Side-chain replacements in a minibinder for a Klebsiella pneumoniae protein

The target was a BapA/Bap/LapF family prefix-like domain-containing protein from Klebsiella pneumoniae, represented by this sequence, possibly a single domain: MKNINITAKDTGVKYTVDGNLVNLNTQSVVVLHIKREDISSFSRQGNDLVLKINDGSTLTLKDFFVNDANGHHSDLVLQDDDSGALWWLEGAGTSDAHYSLISDI

The starting design was an 83-residue minibinder: SDAELILKIEAGDLEIDIYRRRSGELFAIIREKSSGETLEVRLERREASLFRAFMKNGALPILLALIARLARRFRRWRRRRRQ

Predicted complex (target, then binder):
């Protein structure tokens, strides 16, 4: 996957990487430039979030579920580049996972 | 072009874009957002090692060390220009 945007929450440092495996070192906000309908499934594998993409590829966000000192894990946002819409994933790793439309990260 | 953008970083007022040439050479373009000033530098041996380690493991402290080294080179360069 290309153009994966990562912001480390504790420092505000932002970086952009390409790949199918991203090692999150600290609690982060991850923005993917794909649509909600492009993802066939999510799964939690230990502390990792695994996305299966409709094209048959996978993306692994390692340590996504590792909590900070306040009990918060990382966040996933999907940015629809056609509309500019930002979809925040709530309830990641649970049966209640769903998206909320947000105006700003 | 003869270079590929590999890593794009934003840290405070600096944007740091790291490229690889077809030769395998790594270089960075460092831009200060407030002034628009830019500097292109070839990554030194230690900076290239930090870059490769970060790309392999995603460890934020390694990225911060790389940023700190590149920011110092940018500030030193800017100081010389303004004297």
């Amino acid at each position: 996957m290309k153009n994966i945007n990562i912001t480390a929450k504790d420092t505000g440092v932002k970086y952009t990487v390409d790949g199918n495996l991203v090692n999150l070192n600290t609690q982060s906000v991850v923005v993917l430039h794909i649509k909600r309908e492009d993802i066939s499934s999510f799964s939690r594998q230990g502390n990792d979030l695994v996305l299966k993409i409709n094209d048959g590829s996978t993306l692994t966000l390692k340590d996504f579920f590792v909590n900070d000192a306040n009990g918060h894990h990382s966040d996933l946002v999907l940015q629809d580049d056609d509309s500019g819409a930002l979809w925040w994933l709530e309830g990641a790793g649970t049966s209640d996972a769903h998206y909320s439309l947000i105006s700003d990260i | 072009s003869d270079a590929e953008l590999i890593l794009k970083i934003e840290a405070g007022d600096l944007e740091i874009d790291i490229y690889r040439r077809r030769s395998g050479e790594l270089f960075a373009i460092i831009r200060e957002k407030s002034s628009g000033e830019t500097l292109e530098v070839r990554l030194e041996r230690r900076e290239a090692s930090l870059f490769r380690a970060f790309m392999k493991n995603g460890a934020l402290p390694i990225l911060l060390a790389l940023i700190a080294r590149l920011a110092r080179r940018f500030r030193r360069w800017r100081r010389r220009r303004r004297q």

The site lay along the target strand bearing K14, Y15 and T16 and extended to a loop at N25. In the binder's first strand, K8 and E10 paired backbone to backbone with target T16 and K14. Binder L7, F54 in the first helix and L63 in the second gathered against target Y15, while binder L60 rested on target A8, N25 and T26. All structures and binding effects described here were computed, and none was measured. Each mutant was made from and compared with the current lead, initially the starting design.

The first mutant, L7H, was a poorer predicted binder. Leucine had rested against the ring of target Y15, and with histidine the binder could not be placed reliably. A more polar, flatter side chain may have fitted this hydrophobic spot less well.

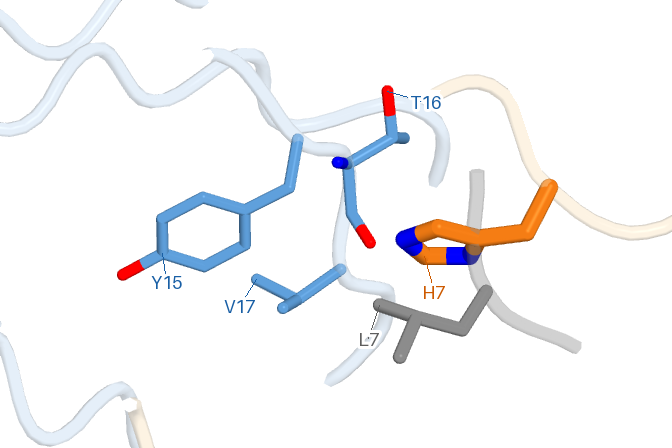
Binder replacement L7H beside target Y15, T16 and V17, with the old side chain in gray, the new one in orange and target residues in blue. Here and below, any dashes link polar atoms that lie close in one sampled model; the text goes by what most predictions agree on, which may be fewer bonds.

With F54Y and L63V together, predicted binding was much weaker. Both original residues had leaned on target Y15, and the mutant had no well-defined position on the target. Tyrosine adds a hydroxyl that is costly to bury without a partner, while valine is shorter than leucine and less suited to a helix. Either could have disturbed the cluster around Y15.

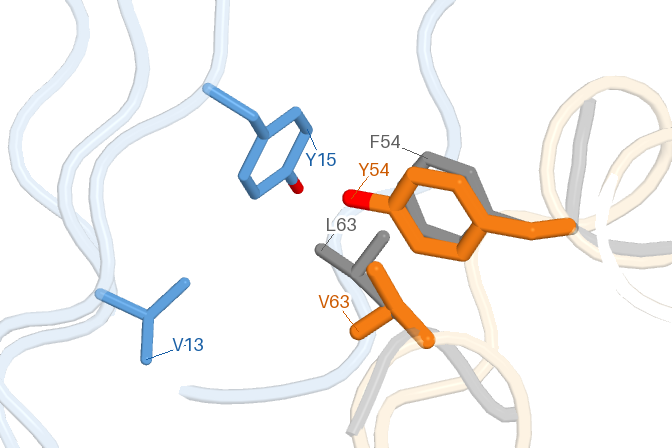
F54Y and L63V, laid onto the earlier design's pose, with target V13 and Y15.

Pairing F54Y with L64A also had a large negative predicted effect. Binder L64, in the second helix, had only grazed target T11 and V13, and no dependable complex emerged for the mutant. The recurrence of F54Y cast suspicion on the added hydroxyl, but that replacement was never tested alone.

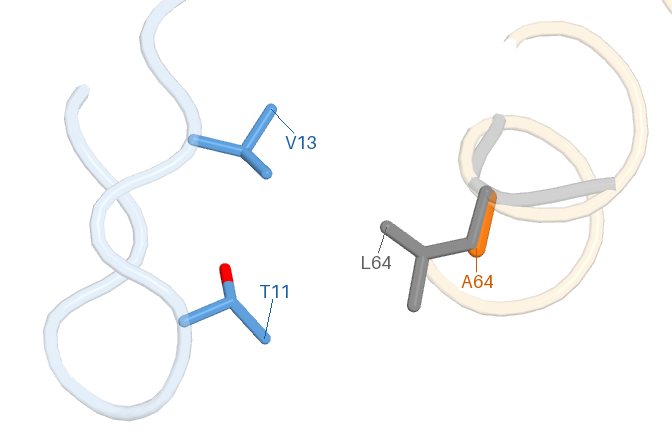
L64A with target T11 and V13.

A59S, in the loop between the binder's helices, left predicted binding about the same. Serine brushed target N25 just as alanine had, and its hydroxyl found no new partner on the target. The replacement was not kept.

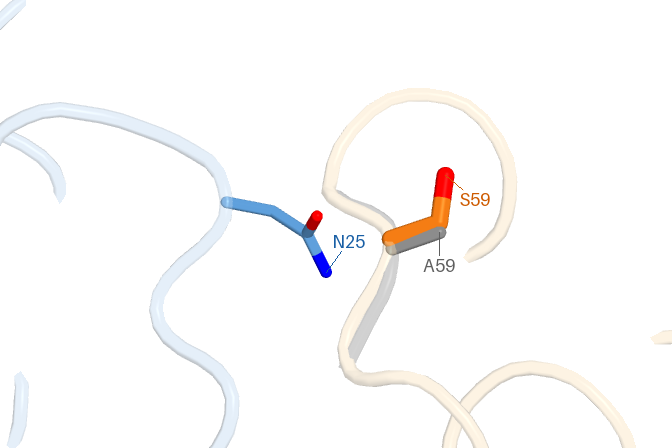
A59S beside target N25.

The combination of A53L and L60P was predicted to weaken binding. Binder A53, in the first helix, had made no lasting contact, whereas L60 had supplied both packing and a backbone hydrogen bond to target N25. The mutant's placement was uncertain. Proline lacks an amide hydrogen and restricts the backbone, so it may have distorted the start of the second helix, although the added bulk at 53 could also have mattered.

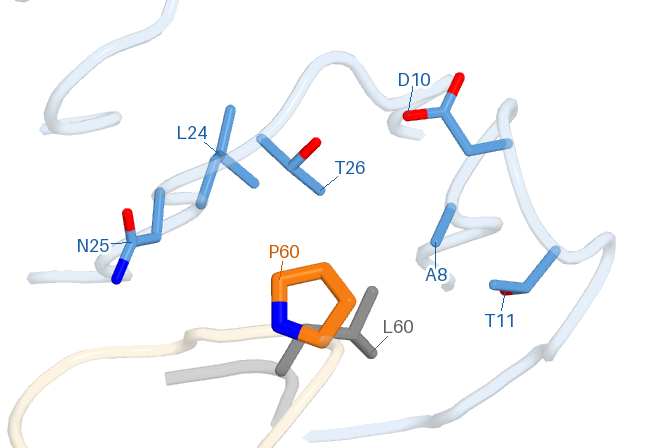
L60P among target A8, D10, T11, L24, N25 and T26.

N57S made no appreciable difference to predicted binding. At the end of the first helix, asparagine had been in faint contact with target N23, and serine formed backbone hydrogen bonds to target N23 and N25. The new bonds brought no evident benefit, and the starting design remained the current lead.

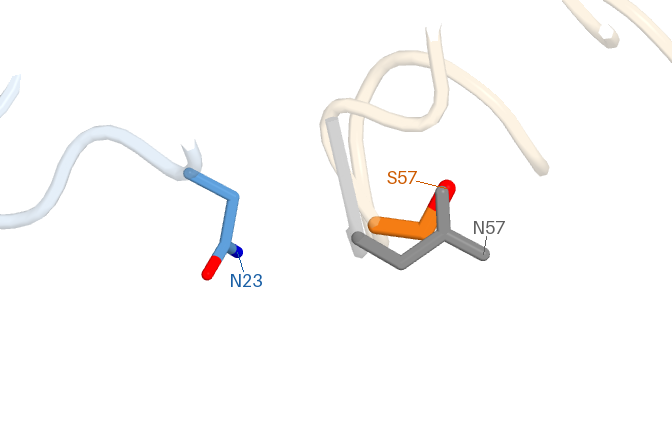
N57S beside target N23.

Predicted binding was weaker with I67M. This second-helix isoleucine had lightly touched target V13, and the methionine mutant did not settle into a clear binding position. Both side chains are hydrophobic, which suggested that the compact, branched shape of isoleucine mattered.

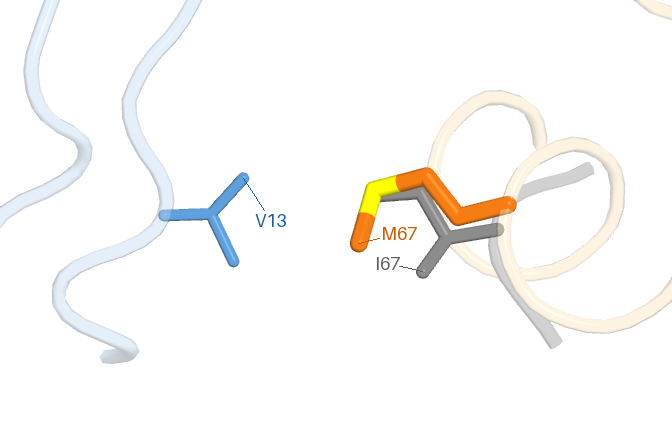
I67M beside target V13.

I67T likewise gave a poorer predicted binder, with no trustworthy arrangement against the target. Threonine keeps the branching of isoleucine but is smaller and polar. Taken together, the two mutants implied that the position facing target V13 preferred a side chain that was both branched and hydrophobic.

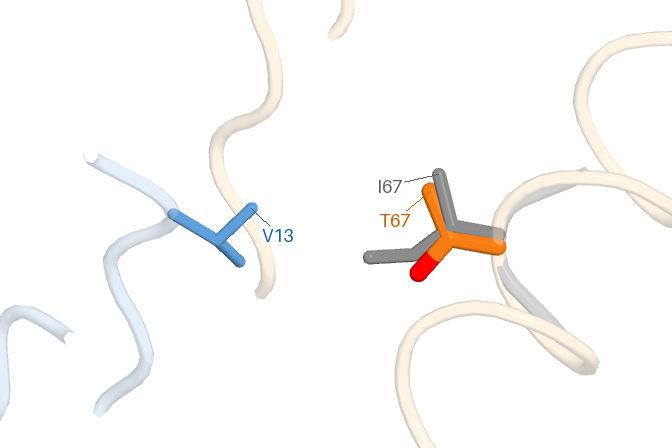
I67T beside target V13.

For E10Y, the predicted effect was negative. Besides pairing through its backbone, the glutamate had lain against target K14; the tyrosine's contacts could not be established. Tyrosine can make the same backbone bonds, so the likelier causes were its bulk or the loss of a negative charge beside the lysine.

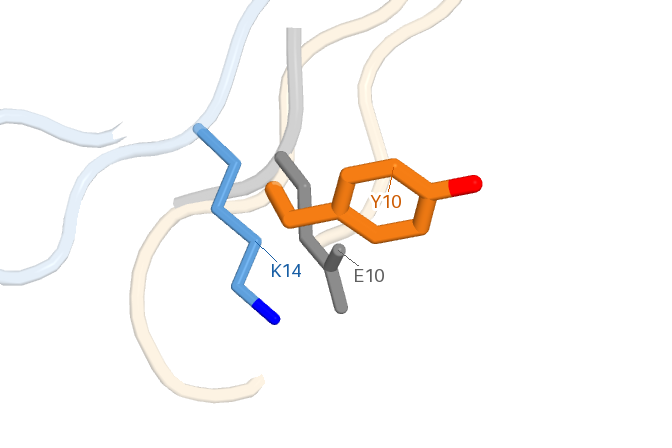
E10Y beside target K14.

N57L with L60R was predicted to weaken binding, and the geometry of the complex became uncertain. The first replacement put a hydrocarbon near the polar target N23. The second put a charge where leucine had nestled against target A8, N25 and T26. Either mismatch could have been responsible.

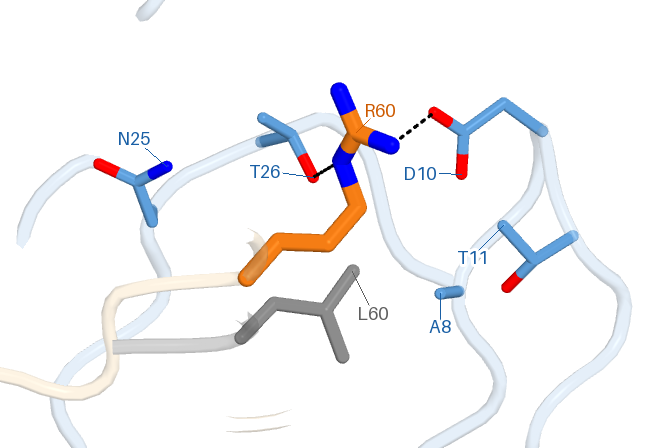
L60R among target A8, D10, T11, N25 and T26.

The mutant carrying A59Q and L64M was about level with the current lead in predicted binding. Glancing contacts became closer ones, with Q59 against target N25 and M64 against target T11 and V13, but binder L7 lost its packing with target Y15. The gains and the loss may have cancelled, and neither replacement was retained.

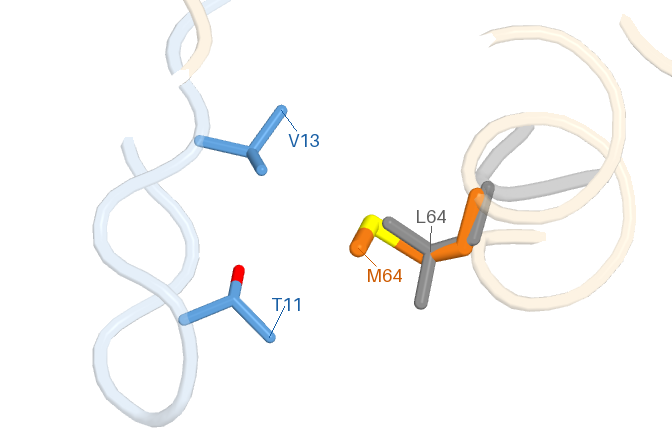
L64M with target T11 and V13.

A59G combined with L60M gave stronger predicted binding. Where alanine had merely brushed target N25, glycine made a backbone hydrogen bond to it. Methionine kept leucine's packing with target A8 and T26 but gave up its contacts with N25, so the hydrogen bond in effect moved back one residue. A more flexible loop or side chain may have eased the fit, though their contributions could not be separated. This mutant became the current lead.

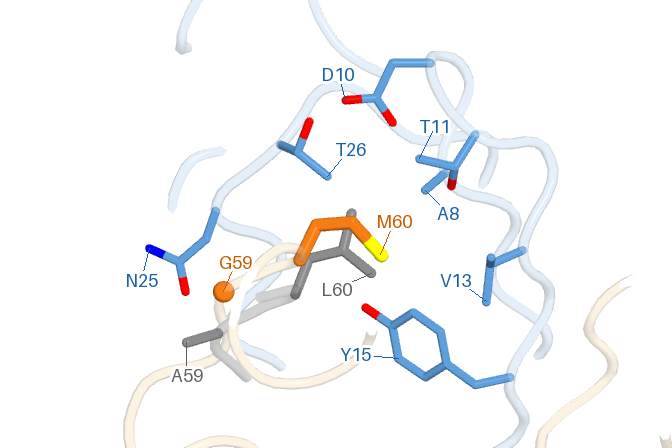
L60M and A59G with target A8, D10, T11, V13, Y15, N25 and T26.

Adding G58Q and W77H had a large positive predicted effect. Glycine 58, in the binder's loop, had only skimmed target N23 and N25. Glutamine lay against target V17 and V22, hydrogen-bonded to the backbone of target L21 and N23, and made a backbone hydrogen bond to target N25. Its chemistry seemed well matched to this patch, with methylene groups to cover the valines and a terminal amide to satisfy exposed backbone.

Nearby, binder M60 shifted from target A8 and T26 to Y15, while binder L7 lost its packing on that ring. Position 77, far along the second helix, had no persistent target contact as either tryptophan or histidine. The contacts thus pointed toward Q58 without isolating it. Both replacements were carried forward in the current lead.

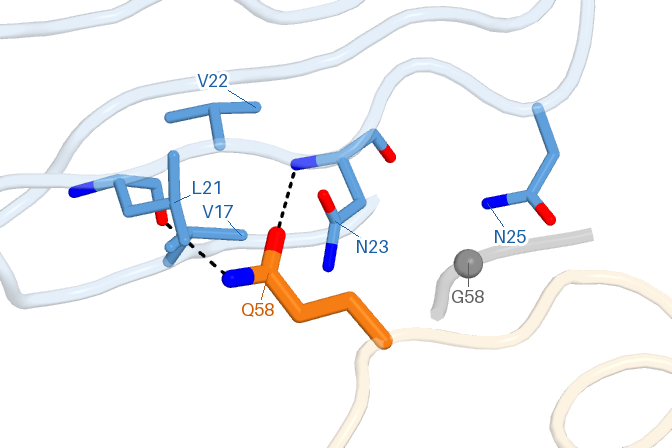
G58Q with target V17, L21, V22, N23 and N25.

I9F with N57D produced a far poorer predicted binder that could not be positioned with confidence. Binder I9, in the first strand, had lightly touched target V13 and K14, and N57 had by now acquired a backbone hydrogen bond to target N23. Phenylalanine may have crowded the strand, or aspartate may have brought an unfavorable charge to the end of the helix.

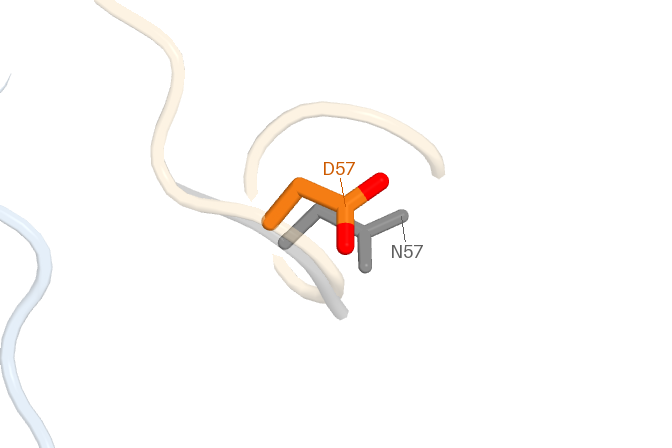
N57D, with no target residue near enough to be drawn.

When L5V was combined with Q58G, predicted binding was weaker. Neither residue at position 5, in the first strand, engaged the target steadily. Restoring glycine at 58 removed the glutamine's packing and hydrogen bonds, leaving faint contact with target N23 and N25. Elsewhere, binder L7 and K8 gained packing with target Y15 and T16, binder M60 and I67 lost theirs with target Y15 and V13, and binder E4 approached the like-charged target D18. Since H77 was still present, the result supported a role for Q58, although L5V could have contributed.

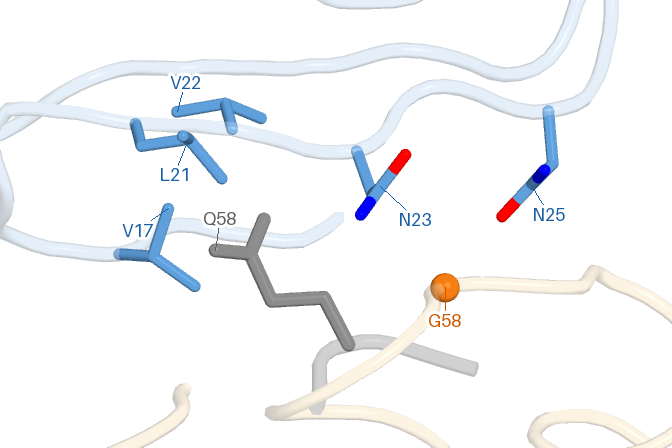
Q58G with target V17, L21, V22, N23 and N25.

L7V and A11I, both in the first strand, were together predicted to weaken binding greatly. Valine grazed target Y15 and T16 as leucine had in the current lead, and isoleucine pressed more closely on target V13 than alanine had. However, binder N57 lost its hydrogen bond to target N23, and binder Q58 lost its packing with target V17. The altered strand may have shifted the binder at the expense of these contacts.

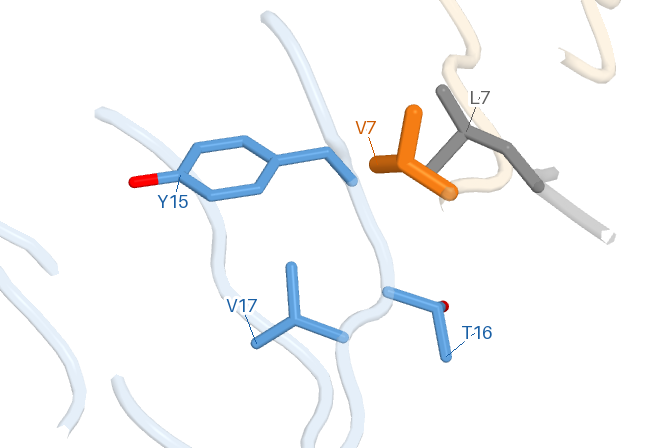
L7V beside target Y15, T16 and V17.

The predicted effect of E10D with F54I was strongly negative, and no reliable picture of the complex emerged. Aspartate preserves the charge of glutamate but has less reach along target K14, while isoleucine removes the aromatic ring that had met target Y15. Every mutant altered at F54 had fared far worse in the predictions, though always alongside another replacement. The current lead was unchanged.

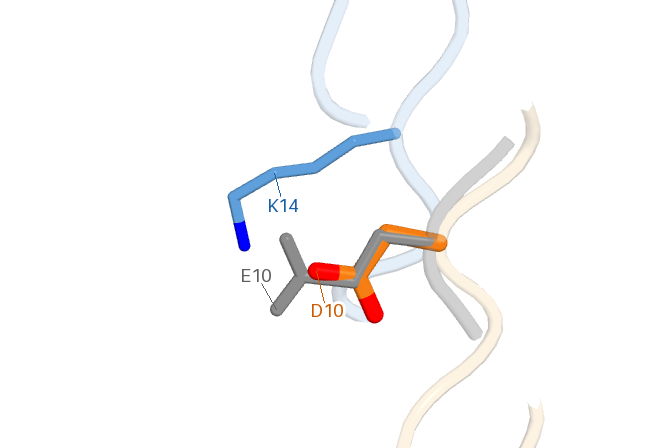
E10D beside target K14.

G59S made predicted binding much stronger and was kept. In the current lead, glycine had only marginal contact with target N25, and serine had no more, so the contacts did not explain the gain. Serine may have steadied a loop that now carried Q58. The earlier, neutral A59S was compatible with this idea, since it had replaced alanine, which is already less flexible than glycine.

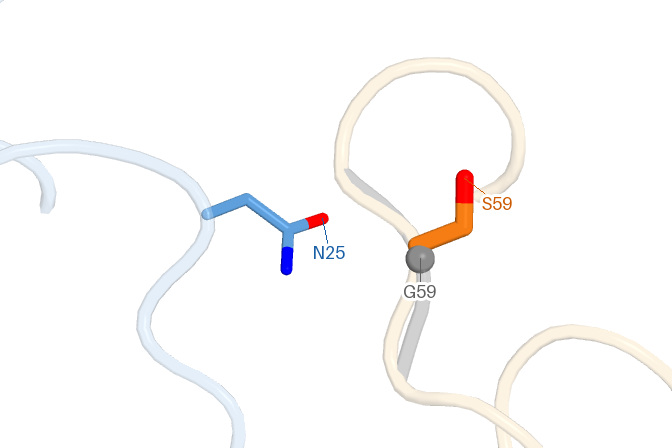
G59S beside target N25.

This mutant was the best design overall and a far better predicted binder than the start, from which it differed by G58Q, A59S, L60M and W77H. Its interface was modelled with confidence, and its sequence was: SDAELILKIEAGDLEIDIYRRRSGELFAIIREKSSGETLEVRLERREASLFRAFMKNQSMPILLALIARLARRFRRHRRRRRQ

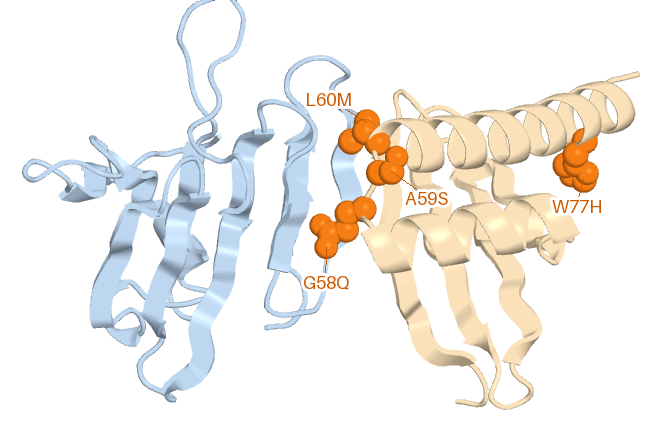
The whole final complex, with the target in pale blue, the binder in pale orange and the side chains that differ from the start as orange spheres.

Against this target, the predictions favored a binder strand paired through K8 and E10 with target T16 and K14, with glutamate lying beside the lysine. They favored hydrophobic cover for target Y15 from an aromatic F54 together with M60 and L63, and a branched, nonpolar I67 against target V13. Around the binder's loop, they favored glutamine at 58, reaching target V17 and V22 and the backbone of L21 and N23. It was flanked by N57, with its backbone hydrogen bond to target N23, and by serine in preference to glycine at 59. H77 had no evident role at the interface.

The predictions disfavored histidine at binder position 7, tyrosine at 10, and methionine or threonine at 67. On the less certain evidence of paired replacements, they also argued against changing F54, removing the side chain at 58, placing proline or arginine at 60 or leucine or aspartate at 57, shortening L7, E10, L63 or L64, and adding bulk at 9 or 11.